The target is a 3-keto-disaccharide hydrolase domain-containing protein from Terriglobus.

Target sequence: MFCKNRITFALTAALLATSAAAVAQAPPAAAAPNPLQAGFQRIGTPPPMNNFADNTGFTPLFDGTLKGFSYDPALWNIQDGAIHLTATCEKPTGTVYAVSTAGEFGDFVLKYEMKGTGNINGGMQFRSYITSDSNVTGGPKMVPAPRPAAPPRPAAAGAAAPRAPRPAACATPGTAPSKESQAKYDMAGPQADFDQANHYSGMFYEQSGRAVIATPGYSMYADATGSWAMAQIADKATHDSWFHKDDWNQFVVVALGHSVSIYMNGHLVTQIVDIDPKYFRAAGKIGVESESFGDLWVRNISIKKL

Starting minibinder sequence: EEGFKRVRVVYEDGRLTVTARDDDGDDTEVTLPVDDDNPLVIVDITDNPDDNTSTVVLEDRDGNETTVIFRRRRR

The predicted pose of the binder on its target:
């Protein structure tokens, strides 16, 4: 007995690699006809975008120096013509940012290149804000979603296999930035993610908000209830084939109203339509993010307003 | 063809909720613990009409898979 109208059960997500199966909730009203009821489908991989070198209408946000950024000089420098950060197990970091001082952007095409080593996790904030600002514009501040009440049968609901522990990377967890550093540089809002293992590269992550709202390889639709998978753009093997390990990866973020598309090395990785009024930001700041350990390099940051 | 029409994900405060919505608009949910610094991402969604199920496969940054299976009542 499971899932048909109430709940699914132990048996349901029972399987370890395989998750598993409940209640008398008021039934939802019959859904209005809309394209979201068409079901999930695999739509195939679009051909690559071949226009990264076209700078028509683009304004540089990076000039080879950190002059156009607000940043903690204990963390960020210039190396080999790129914005650079090194984190080690002796000096690990949590999430840290270098904030562009170029202002706020709404609709745009944003281009940049990222390269990493080690276990670095980074990204590019867009439509974002500095968390300590008293006058946040461009959209709502991020409010962590309240913890939901435990479901009646959480264990029954797909007893997921225990995950293997992550390989030990550092004995000491990342240290939060000082209060002064946080007050100046800490950001919240949308991010196009990058990580050296390519598990997250090109995903839409909402820092201090909804977290992963568009997973790599998927077209997503976010409303007040959550993020719905609409179509698969690429499977994992395809997404892995696009990544340049230990080398430069070219990113393009296209933001047009409620629609955002994220490209890596010319390939569409993630697309989202976001209509959640509690979280959607129409405009905001640009910034570079880093966490974990290894090196991060970022260069050739430019933006075209639409 | 009958099956779950949509898969939804919600991350909040160390938990991931995966929801499948069936042809009748009924939701079934699974909630998983997640580490804030190691979120799970969807790597596959498959409908299995012969078994009346839908399968969602998720991975963490280390490649460890978690599989969620949603079963529907037969019509």
């Amino acid at each position: 007995m499971f899932c048909k109208n109430r709940i699914t059960f132990a048996l349901t997500a029972a399987l370890l690699a395989t998750s598993a199966a409940a209640v008398a909730q008021a039934p939802p009203a019959a859904a209005a006809p809309n394209p979201l009821q068409a079901g999930f489908q695999r739509i195939g991989t679009p051909p690559p975008m071949n226009n990264f070198a076209d700078n028509t209408g683009f304004t540089p946000l990076f000039d080879g120096t950190l002059k156009g950024f607000s940043y903690d000089p204990a963390l960020w420098n210039i190396q080999d013509g790129a914005i650079h950060l090194t984190a080690t197990c002796e000096k690990p970091t949590g999430t840290v940012y270098a904030v562009s001082t170029a202002g706020e952007f709404g609709d745009f095409v944003l281009k940049y290149e990222m390269k990493g080593t080690g276990n670095i996790n980074g990204g590019m904030q867009f439509r974002s804000y500095i968390t300590s600002d008293s006058n946040v514009t461009g959209g709502p501040k991020m409010v962590p979603a309240p913890r939901p009440a435990a479901p009646p049968r959480p264990a029954a609901a797909g007893a997921a296999a225990p995950r293997a522990p992550r390989p030990a990377a550092c004995a000491t967890p990342g240290t939060a930035p000082s209060k002064e550093s946080q007050a100046k540089y800490d950001m919240a809002g949308p991010q196009a993610d990058f990580d050296q293992a390519n598990h997250y590269s090109g995903m839409f992550y909402e820092q201090s908000g909804r977290a992963v709202i568009a997973t790599p390889g998927y077209s997503m639709y976010a409303d007040a209830t959550g993020s719905w998978a609409m179509a698969q753009i690429a499977d994992k093997a395809t997404h892995d084939s696009w990544f340049h390990k230990d080398d430069w990866n070219q990113f393009v973020v296209v933001a047009l109203g409620h629609s955002v598309s994220i490209y890596m090395n010319g390939h569409l990785v993630t697309q989202i339509v976001d209509i959640d009024p509690k979280y959607f930001r129409a405009a905001g700041k640009i910034g570079v993010e880093s966490e974990s350990f290894g090196d991060l390099w970022v260069r050739n940051i430019s933006i075209k307003k639409l | 063809e009958e099956g779950f029409k949509r898969v939804r994900v919600v991350y909040e405060d160390g938990r991931l909720t995966v929801t499948a919505r069936d042809d009748d608009g009924d939701d079934t949910e699974v909630t998983l613990p997640v580490d804030d610094d190691n979120p799970l991402v969807i790597v596959d969604i498959t409908d299995n009409p012969d078994d009346n199920t839908s399968t969602v496969v998720l991975e963490d940054r280390d490649g460890n898979e978690t599989t969620v299976i949603f079963r529907r009542r037969r019509r």

Every structure and binding outcome here is computed rather than measured.

Does predicted binding drop in the binder variant D26->H + R73->S? No, it holds about steady. Position 26 has no lasting target contact with either side chain. The binder's loop residue R73 only grazes target M1, F2 and C3, so serine seems to give up little. The starting design remains the template, the best so far on which each variant is built.

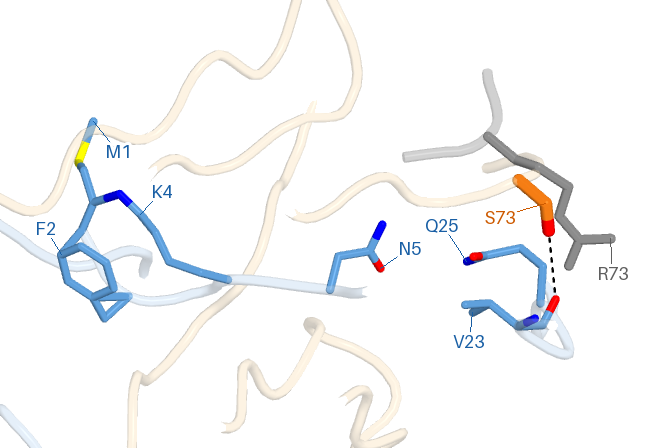
R73->S near target M1, F2 and K4, with the old side chain gray, the new one orange and target residues blue. Each close-up shows one of several predicted models, with close polar atoms joined by dashes; some don't hold up in repeat predictions, and the text doesn't count them.

If V10->K were the only difference from the template, would predicted binding stay the same? No, it would increase. On binder strand 1, valine scarcely reaches target T225 and G226. Lysine rests against both and hydrogen-bonds to the target's A224 backbone. Its length and polar tip probably suit this loop, although the pose also shifts and a salt bridge between binder D13 and target R147 disappears. This variant becomes the template.

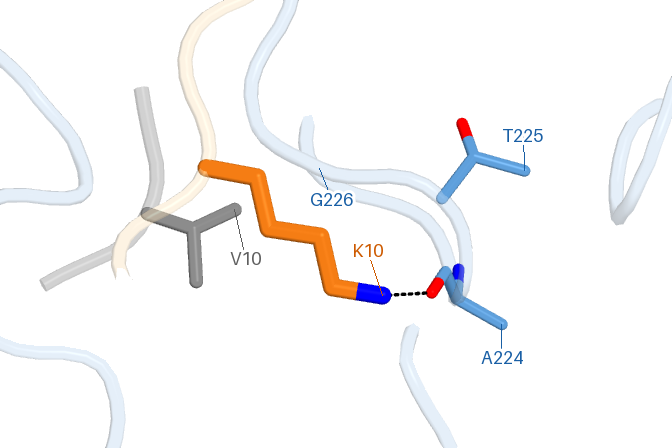
V10->K beside target A224, T225 and G226.

Does R21->N + E59->Y make the binder less effective? Yes, it is predicted to bind less well. Position 21, on strand 2, still touches target W228. On strand 5, E59 hydrogen-bonds to target H199 and forms a salt bridge with target K236, whereas tyrosine simply lies against them. Tyrosine may fit poorly, or the shorter asparagine may cover W228 less well; the effects cannot be separated. The template stays.

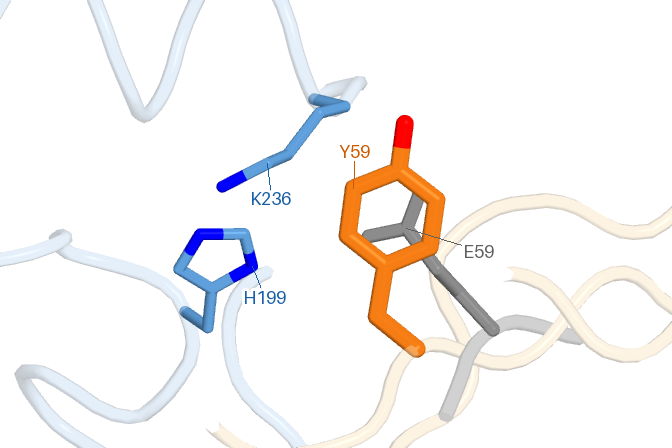
E59->Y beside target H199 and K236.

Is R6->L + R8->K likely to hurt the interaction? No, it is predicted to help. On strand 1, R6 hydrogen-bonds to the backbone of target L36 and A38. Leucine gives up those bonds, keeps touching target L36, W228 and M230, and adds G39 and F40, largely nonpolar surroundings that plausibly suit it. K8 preserves arginine's contacts along target T225 to W228 and adds a hydrogen bond to the T225 backbone. Both swaps enter the template, with their separate contributions unknown.

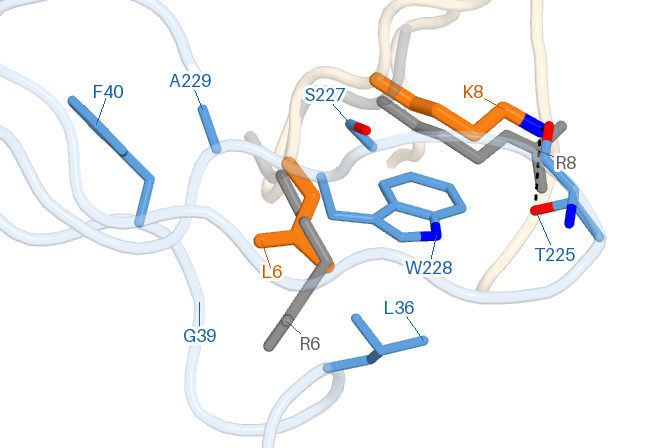
R6->L + R8->K among target L36, G39, F40, T225 and W228.

What effect does K5->T + D13->Y have on binding? A very unfavourable one: predicted binding falls sharply. On strand 1, K5 pairs backbone to backbone with target F40 and contacts Q37 and G39, while threonine merely brushes A38. In a binder loop, Y13 reaches beyond aspartate's partner, target R147, to A145, R210 and G226. The pose shifts and binder L6 loses much of its packing, suggesting that the start of strand 1 is unseated. Neither swap is kept.

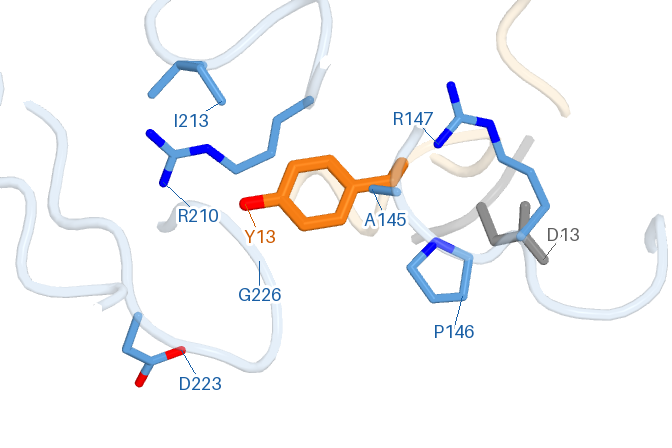
D13->Y near target A145, R147, R210 and G226, with the old binder laid onto the new pose.

Does predicted binding drop with N64->D? No, it is essentially level. Neither residue at this strand 6 position makes a stable target contact, which may be why the added charge is tolerated despite a shift in pose. The template is unchanged.

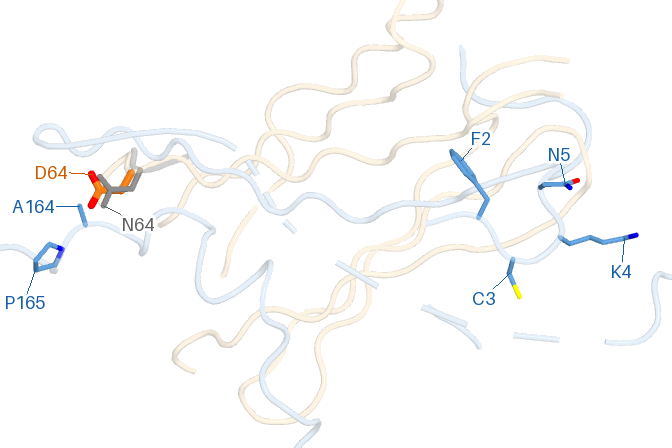
N64->D with target F2, C3, A164 and P165.

If E12->R + D44->I + N64->E + R73->V were the only differences from the template, would predicted binding stay the same? No, it would decrease greatly. On strand 1, position 12 leaves target A145 to hydrogen-bond with the backbone of A224 and T225. On strand 4, position 44 loses a faint contact with target Y218, while binder positions 64 and 73 remain unengaged. The pose shifts, and binder K5 again loses its backbone bond to target F40, a possible cause that cannot be traced to any single swap. All are discarded.

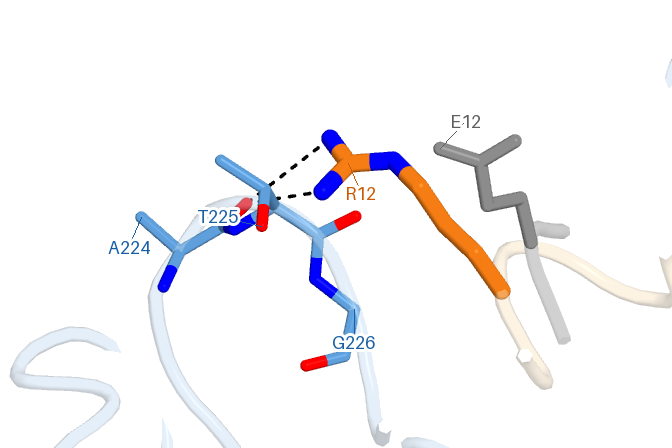
E12->R beside target A224, T225 and G226, with the old binder laid onto the new pose.

Does L32->F + D36->L + I45->V + D60->N render the binder less effective? Yes, it is predicted to be far less effective. In the template, I45 on strand 4 nestles against target F40 and Y218. Binder L32 has no settled contact, D36 skims target Y205, and D60 skims target H199 and Y200. Shortening I45 could weaken its packing, but the variant cannot be placed reliably, so contacts cannot settle the cause. The template stands.

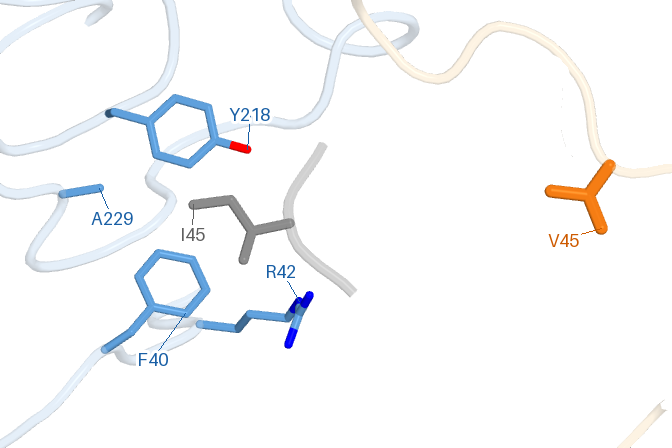
I45->V near target F40, R42 and Y218, with the variant laid onto the earlier design's pose.

Is K5->N + D36->P + D47->F + E59->I likely to harm the interaction? No, it is expected to help. N5 lets go of target Q37 and G39 but retains the backbone bond to F40. On strand 4, F47 brings an aromatic ring against that same target F40, where aspartate has no regular partner. P36, like aspartate, only skims target Y205. I59 stays against target H199 and K236 without glutamate's hydrogen bond or salt bridge, so those appear dispensable here. Added nonpolar packing may explain the gain, though no swap is isolated. All four join the template.

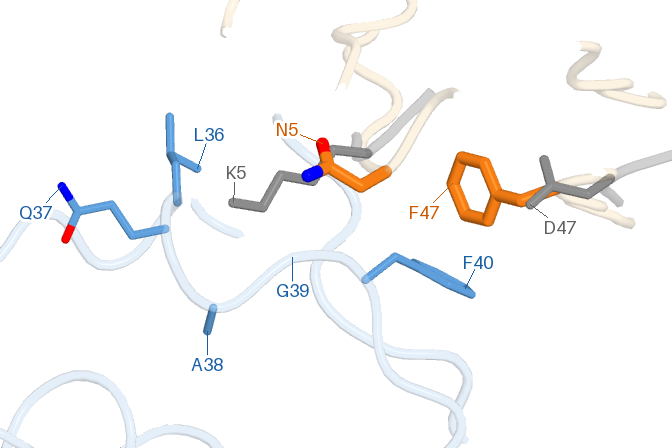
K5->N + D47->F beside target L36 through F40.

How does D13->E + P36->K + V41->L + I42->V affect binding? Unfavourably: predicted binding suffers badly. Binder loop positions 13 and 36 have marginal contacts at most, before and after. On strand 4, L41 keeps target Y200 and V212 but trades P216 for M203 and Y205. V42 keeps its backbone bond to target T215 but loses isoleucine's packing against T215 and Y218. Binder P39 also leaves target Y200 as the pose shifts, suggesting that this stretch is sensitive to side-chain size. None of the swaps carries forward.

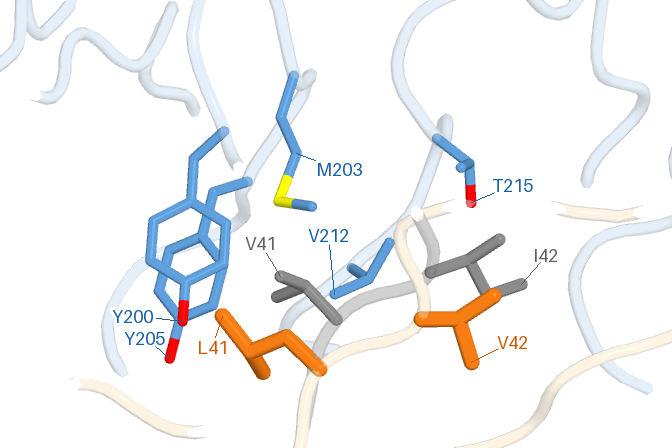
V41->L + I42->V among target Y200, M203, Y205, V212 and T215, with the old binder laid onto the new pose.

Does predicted binding drop in the V9->L + P33->D variant? No, it holds roughly steady. Position 9 on strand 1 bonds to target S227 through its backbone, which leucine does as valine does. Position 33 on strand 3 touches target P151 either way. These preserved contacts fit the result, and the template stays.

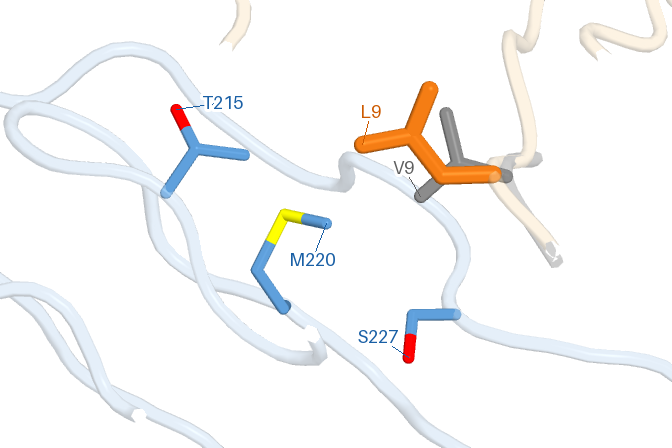
V9->L near target T215, M220 and S227.

If only K10->V + D51->E were changed, would predicted binding remain the same? No, it would fall steeply. Valine hardly reaches target T225 and G226, where lysine lies snugly, and binder K8 moves its hydrogen bond from the T225 side chain to its backbone. Binder loop position 51 has no lasting contact in either form. Since V10->K helps on its own in an earlier template, its reversal is the likelier cause. The template keeps K10 and D51.

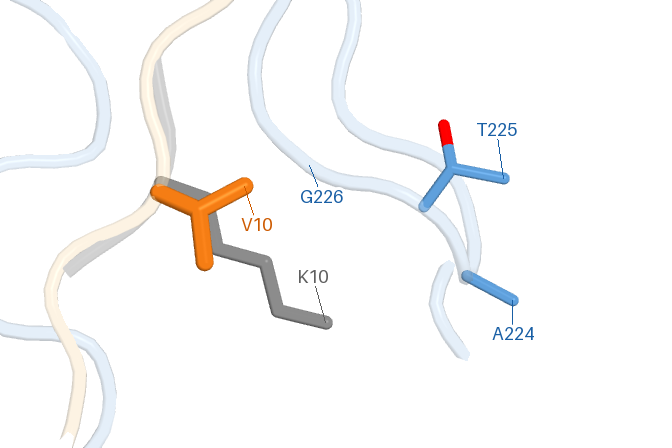
K10->V beside target A224, T225 and G226.

Does D37->N make the binder less effective? No, it is predicted to be about equally effective. Neither residue at this loop position engages the target consistently. A salt bridge appears between binder D60 and target R163 without evident benefit, and the swap is not adopted.

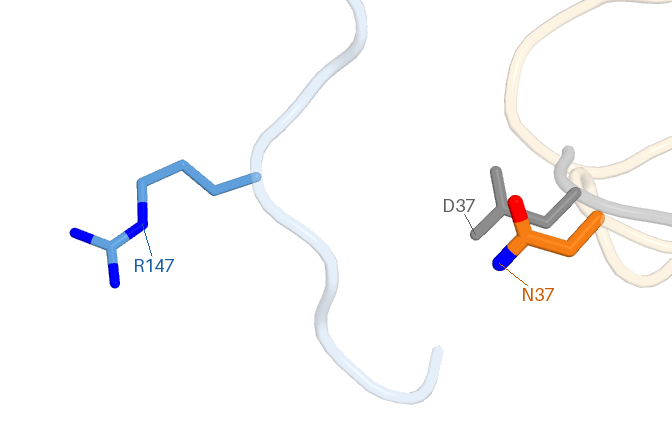
D37->N with target R147.

Is V7->F + P36->E likely to hurt the interaction? Yes, it is predicted to. On strand 1, F7 keeps valine's backbone bond to target A229 and gains contact with F40, while E36, like proline, only brushes target Y205. However, binder I45 loses its backbone bond to target Y218, and binder I59 leaves target K236. The larger ring may disturb the fit, or losing proline may loosen the loop. Neither swap is kept.

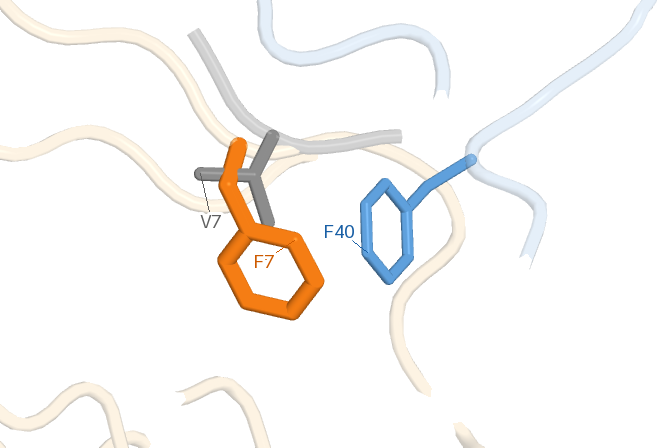
V7->F beside target F40.

The best design overall carries K5->N + R6->L + R8->K + V10->K + D36->P + D47->F + E59->I. It is predicted to bind far better than the start, with a confidently modelled interface.

Final sequence: EEGFNLVKVKYEDGRLTVTARDDDGDDTEVTLPVDPDNPLVIVDITFNPDDNTSTVVLIDRDGNETTVIFRRRRR

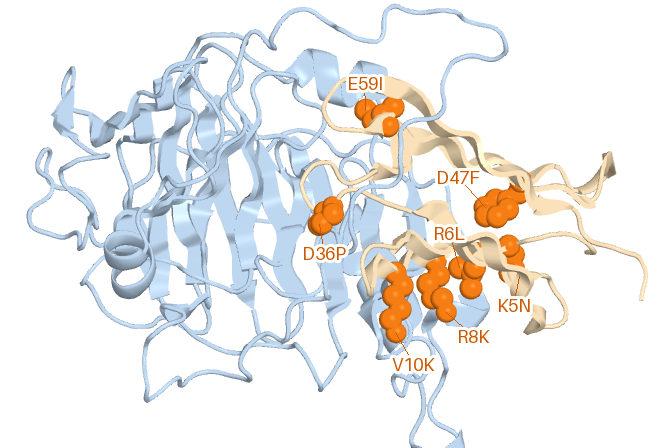
The final complex, with the target pale blue, the binder pale orange and side chains that differ from the start as orange spheres.

The predictions favour a binder whose strand 1 pairs with the target backbone, position 5 with F40, 7 with A229 and 9 with S227. Along that strand they favour a nonpolar L6 against target L36, W228 and M230, and long, polar-tipped K8 and K10 beside target T225 and G226. Of the retained swaps, only the lysine at 10 shows its benefit alone.

The favoured design also sets binder P39 and V41 against target Y200 and V212, I42 and I45 against target Y218, I45 and aromatic F47 against target F40, and nonpolar I59 against target H199 and K236. The predictions argue against shortening K10 to valine or unseating position 5's backbone bond and, more tentatively because the swaps come in groups, against resizing positions 41, 42 and 45 or placing bulky rings at 7, 13 and 59.